# Design review: an antibody Fv against a DUF2089 family protein

## The starting design and how it sat

The starting design was an antibody Fv modelled on a largely helical surface of a DUF2089 family protein from Alistipes sp. All structures and effects described here are computed predictions, plausible but never measured.

Target sequence, possibly a single domain: MATKKLPKVCPSCGGVLNVHMMHCTGCETTIEGDYVLPTLMRLSEEDQKFVYDFMMCSGSLKALAQKMGLSYPSVRNRLDELIDELGRLG

Starting design: VH: EVQLVESGGGLVQPDGSLRLSCAVSGYTFDDEFAMNWIRQTPGKGLEWVASVYDDGDTDYNPSVKGRITISRDGSKNTFYLQMNSLRAEDTAVYYCAKTGFRYSSDAKIVWGQGTLVTVSS VL: DIQLTQSPSSLSASVGDRVTITCRASKSVEFYGKLFINWYQQKPGRAPKLLIYANNKLESGVPSRFSGSGSGTDFTLTISSLQPEDFATYYCQQDLMKVRTFGQGTKVEIK

Co-folded model of the target and the binder:
């Protein structure tokens, strides 16, 4: 069975989705409940990649800007916007 | 109100050195910012030269890297452009400019008046 | 690096005319939905003055007759009704890439 992207909003009403069931890939165990997605998982996939790349640069915005070939202010502005978004999701 | 005043320009011989200063008033260094040097010639127009950021990091145009150093004197609100091994192509009006990082109602960039550097054989 | 090519290099216009200046970027200047094109006005003997940032946002204190637009790699500065104080040289600039670059300028002259 192909693994799909995790949906995070309801396709019918646009409401936030929670996780109801999890499946162990090593056995047949299922876990049912009503689980809220962790804050970082609620970011868009683009923003998750930004966070990943930032951490892989050991938190150096200079290194991240150089890796991206972008100006430091443009990358720093995006980080600041992302921090604001995380504060809202919090 | 933020104001920038350049100084230190003048006539210099090829292969000489010159240090430009940018005095900043009406500002503290606790904000997110970049200080930039931008030069202008009739033939080449406007060219970004170098930037220094609020955390002390720097970026340079490859065309000047190795000959030009941007630096900051935080205790005096003064920024410098040290230029070495000067060439005729470095003749220009040099502007300093302060750039804010966030888009807001405040001015995004403030320029000084410029100082002329002439490299003449 | 991103080259910016302005068109036209110069133009003559009368007070009250609508003036349009274009700027073409050699690569995209978009990052996370923002367009990193700025427009400057420069009068002789003066430093450039920021008019438009982020493609279409008007800088504080700039008259509303100035506007910016564009998408992809093609951008325009429009002056809806040219005034005597608008005769100047106009530059586009990108500040997305590490090496910031400017267009070659468009001189707007009185007819």
């Amino acid at each position: 069975m192909a693994t799909k992207k995790l949906p995070k909003v309801c396709p019918s009403c646009g409401g936030v989705l929670n996780v109801h069931m999890m499946h162990c890939t090593g056995c047949e165990t299922t876990i049912e409940g009503d689980y809220v997605l962790p804050t970082l998982m609620r970011l868009s996939e683009e923003d998750q990649k930004f966070v990943y790349d930032f951490m892989m640069c050991s938190g150096s915005l200079k290194a991240l800007a150089q890796k991206m070939g972008l100006s430091y202010p443009s990358v720093r502005n995006r980080l600041d916007e992302l921090i604001d978004e995380l504060g809202r999701l919090g | 109100e933020v104001q920038l005043v350049e100084s230190g320009g003048g006539l210099v011989q090829p292969d000489g050195s010159l240090r430009l200063s940018c005095a900043v008033s009406g500002y503290t260094f606790d904000d997110e910012f970049a200080m930039n040097w931008i030069r202008q010639t009739p033939g080449k127009g406007l060219e970004w030269v170098a930037s220094v950021y609020d955390d002390g990091d720097t970026d340079y145009n490859p065309s000047v890297k190795g000959r030009i150093t941007i630096s900051r004197d935080g205790s005096k609100n003064t920024f410098y452009l040290q230029m070495n091994s000067l060439r005729a192509e470095d003749t220009a009006v040099y502007y300093c400019a302060k750039t804010g990082f966030r888009y807001s109602s405040d001015a995004k960039i403030v320029w000084g008046q410029g100082t002329l550097v002439t490299v003449s054989s | 690096d991103i080259q910016l090519t302005q068109s036209p290099s110069s133009l003559s216009a009368s007070v009250g005319d609508r003036v349009t200046i274009t700027c073409r970027a050699s690569k995209s200047v978009e990052f996370y939905g923002k367009l990193f094109i700025n427009w400057y006005q420069q009068k002789p003997g003066r430093a450039p003055k920021l008019l438009i940032y982020a493609n279409n946002k008007l800088e504080s204190g700039v008259p509303s007759r100035f506007s910016g637009s564009g998408s992809g790699t093609d951008f325009t500065l429009t002056i809806s009704s040219l005034q005597p104080e608008d005769f100047a040289t106009y530059y586009c600039q990108q500040d997305l890439m590490k090496v910031r670059t400017f267009g070659q300028g468009t001189k707007v002259e009185i007819k």

Binder residues carry H: or L: for the heavy or light chain, and target residues have no prefix. Numbering is sequential along each chain and follows no antibody scheme.

The heavy chain set H:Tyr53 and H:Phe101 against target Tyr72 and Pro73. Its acidic residues paired with Lys62 and Arg76, and H:Arg102 with Asp80 and Asp84. On the light chain, L:Phe31 and L:Tyr32 covered a patch around Phe50, Met68, Leu70 and Arg78, while the CDR-L3 backbone hydrogen-bonded to Ser71 and Ser74. Each variant was compared with the best design so far, called the reference.

## The aromatic residues of CDR-L1 and CDR-H2

Basically, L:Y32I pushed predicted binding downward. The tyrosine had rested against Glu46, Phe50 and Arg78 and hydrogen-bonded to the Glu46 backbone. With isoleucine, the binder could not be placed reliably. A short, branched side chain probably lacked the reach and polar tip that the site used.

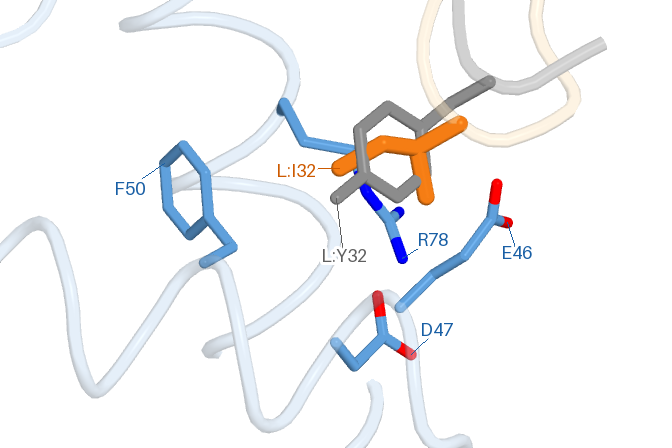
L:Y32I is shown beside target Glu46, Asp47, Phe50 and Arg78, with the old side chain gray, the new one orange and target residues blue. Dashes in these pictures mark polar contacts in a single prediction; the text counts only contacts that most of the models share.

Following H:Y53T, the modelled complex was less stable. The tyrosine had lain against Tyr72 and Pro73, and the variant gave no dependable binding geometry. Aromatic rings pack well on both proline and other aromatics, a fit that threonine was presumably too small to reproduce.

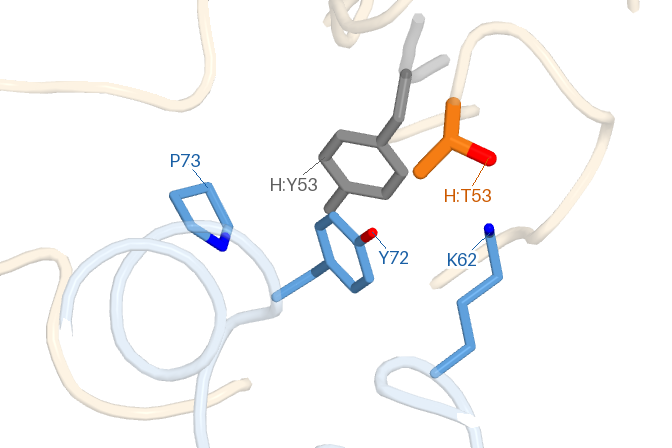
H:Y53T is shown with target Lys62, Tyr72 and Pro73.

Taken on its own, L:F31D appeared to disfavor binding in the model. Phenylalanine had contacted Met68, Leu70 and Arg78, whereas the aspartate variant had no clear placement. Any attraction to Arg78 was probably outweighed by putting a charge against nonpolar side chains. The starting design remained the reference.

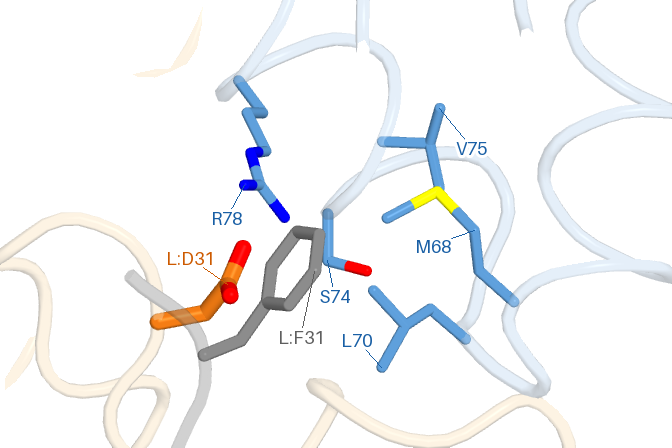
L:F31D is shown with target Met68, Leu70, Ser74, Val75 and Arg78.

## Around target Lys62 and Pro73

Relative to the reference, H:T58V was predicted to bind about the same, and it was not kept. Threonine had hydrogen-bonded to Lys62 through its backbone. Valine only grazed that lysine, and H:Arg102 stopped packing against Asp80. The threonine side chain apparently contributed little.

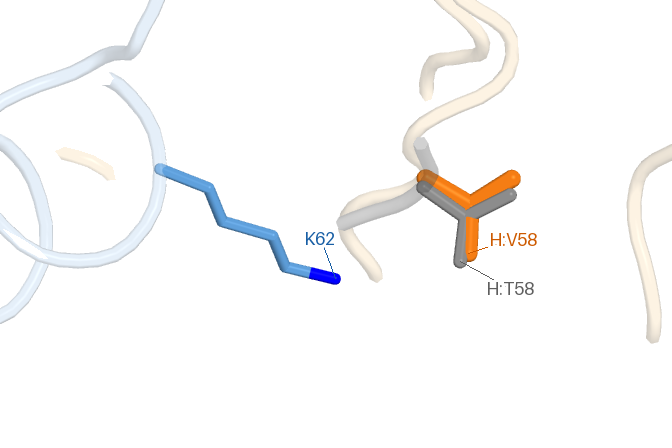
H:T58V is shown beside target Lys62.

The pair H:Y53V/L:R100L pushed computed binding downward and was dropped. It removed the ring against Tyr72 and Pro73, along with an arginine that only brushed Ser71 and Pro73. No trustworthy arrangement emerged. Loss of the ring would fit the threonine result, but the two replacements were not separated.

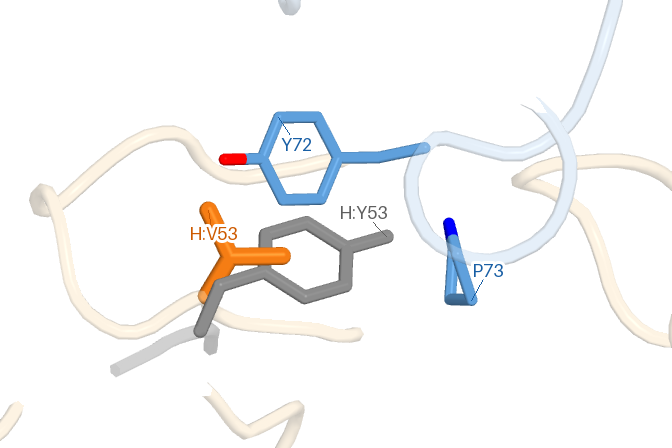
H:Y53V is shown near target Tyr72 and Pro73, with the variant laid onto the earlier design's pose.

## CDR-H3 and CDR-L1 along the helix bearing target Asn77

Following H:Y103S, the complex was predicted to be more stable, and this variant became the reference. Tyrosine had scarcely reached Asn77, and serine made no consistent contact. Elsewhere, Lys62 lost its hydrogen bond with H:Thr58 and its salt bridge with H:Asp59. These contacts did not explain the gain, though shedding an underused ring may have let the loop settle.

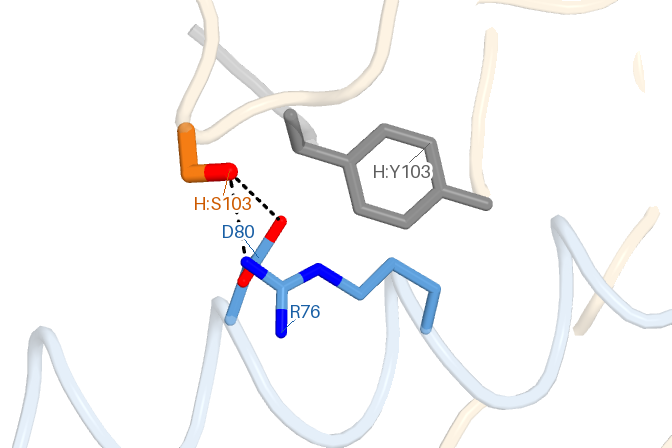
H:Y103S is shown near target Arg76 and Asp80, with the old binder laid onto the new pose.

Taken together, H:Y53L/L:Y32Q appeared to disfavor modelled binding, and neither was kept. H:Leu53 touched Tyr72, where the reference tyrosine had touched Pro73. L:Gln32 retained Phe50, exchanged packing on Glu46 and Arg78 for Lys49, and made hydrogen bonds involving Phe50, Asp53 and Arg78. The new polar contacts seemingly could not make up for the missing rings, although neither replacement could be blamed individually.

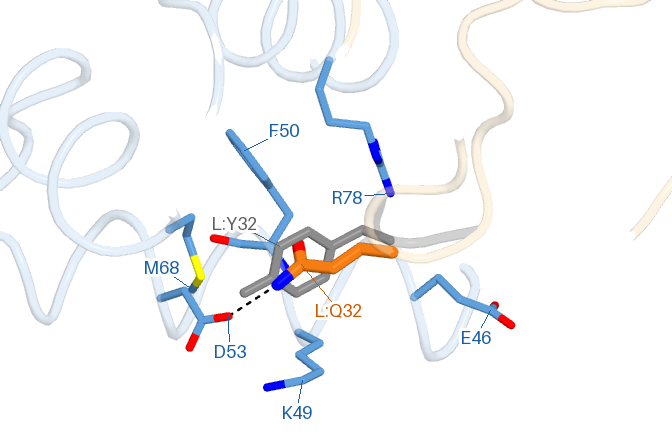
L:Y32Q is shown with target Glu46, Lys49, Phe50, Asp53, Met68 and Arg78.

Relative to the reference, H:R102Y was predicted to bind better, and it was carried forward. By this stage the arginine no longer made its original salt bridges, only a hydrogen bond from its backbone to Asn77. Tyrosine kept that bond, added a backbone bond to Asp80 and lay against Asn77 and Glu81. H:Ser103 also came into contact with Asp80. Despite the nearby acids, a ring lying along the helix seemed more useful than an unpaired positive charge.

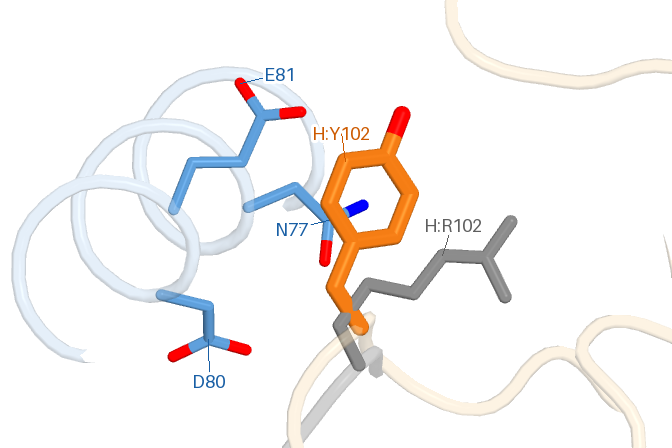
H:R102Y is shown with target Asn77, Asp80 and Glu81.

## CDR-L3 at the target's Ser71 loop

L:D95Q moved predicted binding downward and was set aside. Glutamine preserved the backbone hydrogen bond to Ser71 and added packing on Pro73, but the heavy chain's contacts shifted. H:Tyr53 gained Tyr72 and H:Asp54 paired with Arg76, while H:Asp55 and H:Asp57 lost their salt bridges to Lys62. H:Tyr102 also lost its packing on Asn77, and H:Glu32 approached the like-charged Asp80. These distant costs may have outweighed the gains.

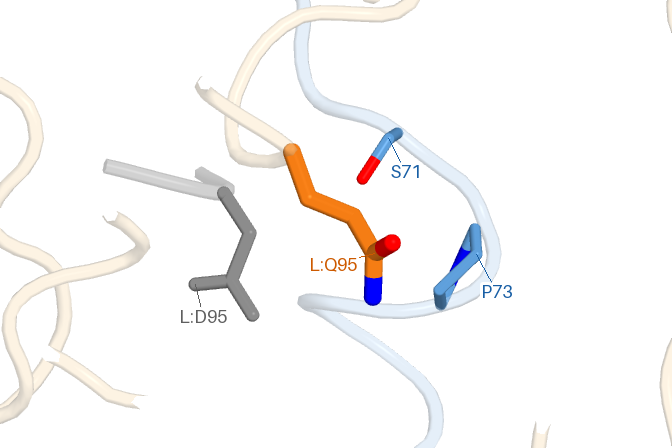
L:D95Q is shown with target Ser71 and Pro73.

## The helix face from target Tyr72 to Glu81

Following L:K34R, the modelled complex was about equally stable, so the reference stood. Lysine had lain against Arg78 and Glu81. Arginine did likewise and added salt bridges to Asp47 and Glu81, but it brought its charge close to Arg78, and L:Phe31 lost its backbone hydrogen bond to that residue. The benefits and costs plausibly cancelled.

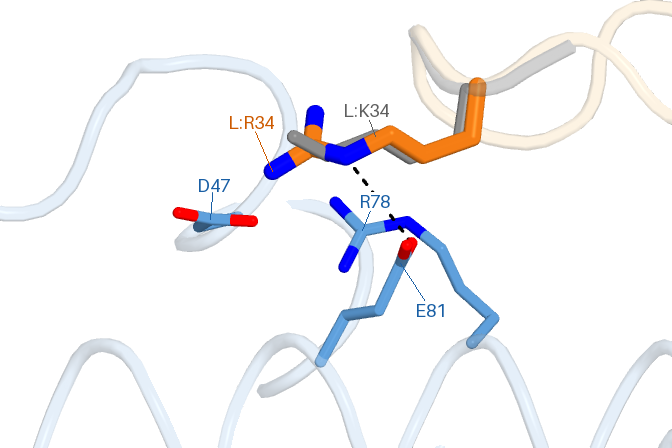
L:K34R is shown with target Asp47, Arg78 and Glu81.

Taken as a pair, H:F101Y/L:K34R appeared to favor binding in the model, and both entered the reference. L:Arg34 behaved as before. H:Tyr101 kept the phenylalanine's packing on Tyr72, Pro73 and Arg76 but gave up Asn77, and H:Tyr53 regained Tyr72. Since L:K34R alone had been neutral, the tyrosine probably supplied the gain, at least alongside that arginine. Its hydroxyl showed no hydrogen bond to the target, so better seating of the neighboring rings was one possible cause.

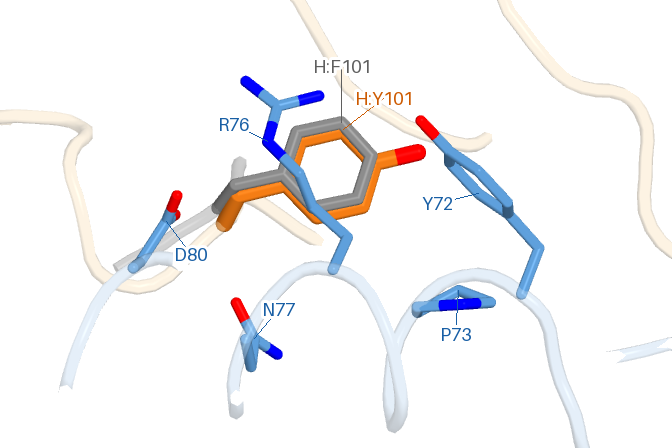
H:F101Y is shown with target Tyr72, Pro73, Arg76, Asn77 and Asp80.

Relative to this reference, L:K57R was expected to bind about the same, and lysine stayed. Either residue formed a salt bridge from CDR-L2 to Glu81. Arginine also packed against the glutamate, but the shared positive charge seemed sufficient.

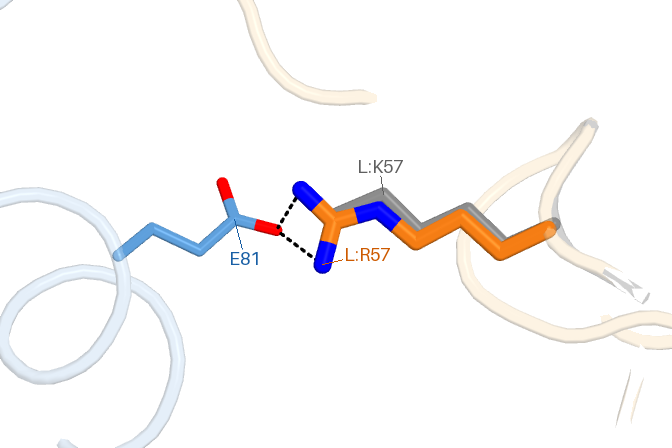
L:K57R is shown beside target Glu81.

Basically, H:Y102W pushed computed binding downward. Tryptophan reproduced the tyrosine's backbone bond to Asn77 and its packing on Asn77 and Glu81. Elsewhere, H:Tyr101 gained Asn77 and L:Tyr32 gained packing on Arg78. However, H:Tyr53 and H:Tyr101 both lost Tyr72, H:Ser103 lost its backbone bond to Asp80, and L:Glu30 neared the like-charged Glu46. The larger ring probably displaced its neighbors, and tyrosine was retained.

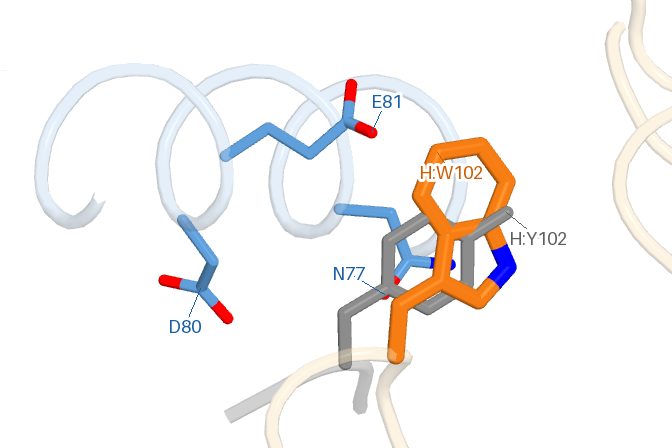
H:Y102W is shown with target Asn77, Asp80 and Glu81.

Following H:S103L, the predicted complex was far less stable, and serine was kept. In the reference, serine now sat against Asp80 and hydrogen-bonded to it through both backbone and side chain. The leucine variant could not be positioned with confidence. Together with the earlier gain on removing tyrosine, this suggested a site suited to a small polar residue.

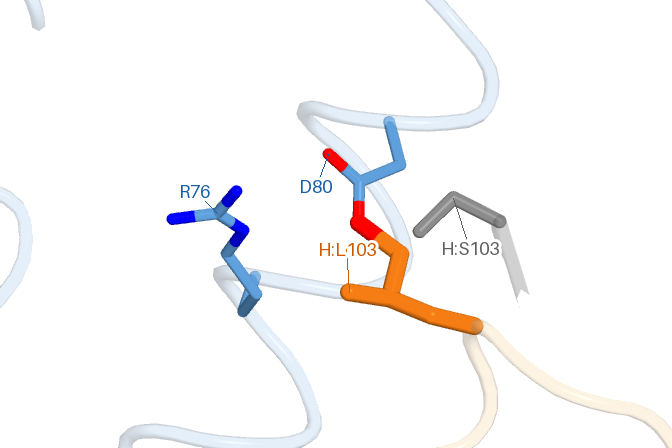
H:S103L is shown with target Arg76 and Asp80.

## The nonpolar patch beneath CDR-L1

Taken on its own, L:F31W appeared to strongly disfavor predicted binding, and it was discarded. Phenylalanine had nestled among Phe50, Met68, Leu70, Val75 and Arg78. Tryptophan touched all of these and Leu64 as well, so the contacts alone did not explain the loss. The larger ring may have strained a pocket that was already filled.

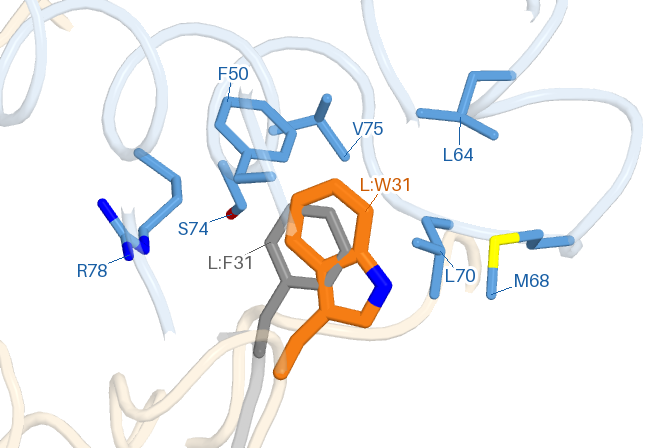
L:F31W is shown with target Phe50, Leu64, Met68, Leu70, Ser74, Val75 and Arg78.

## The whole interface

The best design carried H:F101Y/H:R102Y/H:Y103S/L:K34R. It was predicted to bind far better than the starting design, with moderate confidence in the modelled interface.

Final design: VH: EVQLVESGGGLVQPDGSLRLSCAVSGYTFDDEFAMNWIRQTPGKGLEWVASVYDDGDTDYNPSVKGRITISRDGSKNTFYLQMNSLRAEDTAVYYCAKTGYYSSSDAKIVWGQGTLVTVSS VL: DIQLTQSPSSLSASVGDRVTITCRASKSVEFYGRLFINWYQQKPGRAPKLLIYANNKLESGVPSRFSGSGSGTDFTLTISSLQPEDFATYYCQQDLMKVRTFGQGTKVEIK

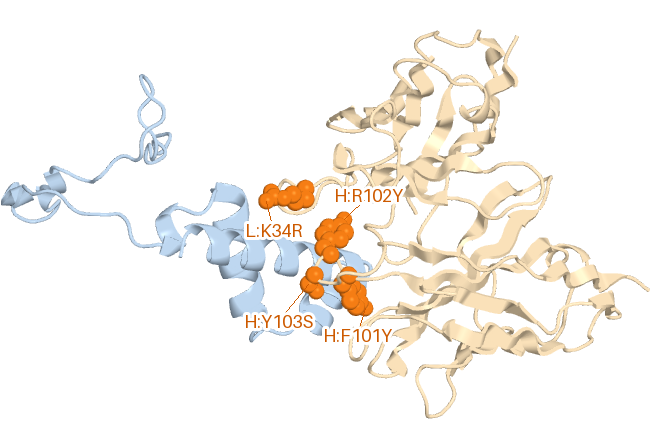
The final complex is shown with the target pale blue, the binder pale orange and the side chains that differ from the start as orange spheres.

The predictions favored well-fitted aromatic rings on two target surfaces. L:Phe31 and L:Tyr32 covered the patch around Phe50, with the tyrosine also hydrogen-bonding to Asp53, while H:Tyr53 and H:Tyr101 covered Tyr72 and Pro73. Further along that helix, they favored tyrosine at H:102 against Asn77 and Glu81, followed by a small hydrogen-bonding residue at H:103 facing Asp80.

Complementary charges surrounded these contacts: H:Glu32 met Arg76, H:Asp55 and H:Asp57 met Lys62, and L:Arg34 and L:Lys57 met Glu81. At either of those light-chain positions, exchanging lysine for arginine alone made little difference. CDR-L3 held the target's Gly69 to Ser71 loop through backbone hydrogen bonds and packing on Leu70, with aspartate preferred to glutamine at L:95.

The predictions argued against smaller, nonaromatic residues at H:53, L:31 and L:32, against tryptophan at L:31 or H:102, and against bulk at H:103. They favored side chains that fitted their own site and left neighboring contacts intact over those that simply touched more of the target.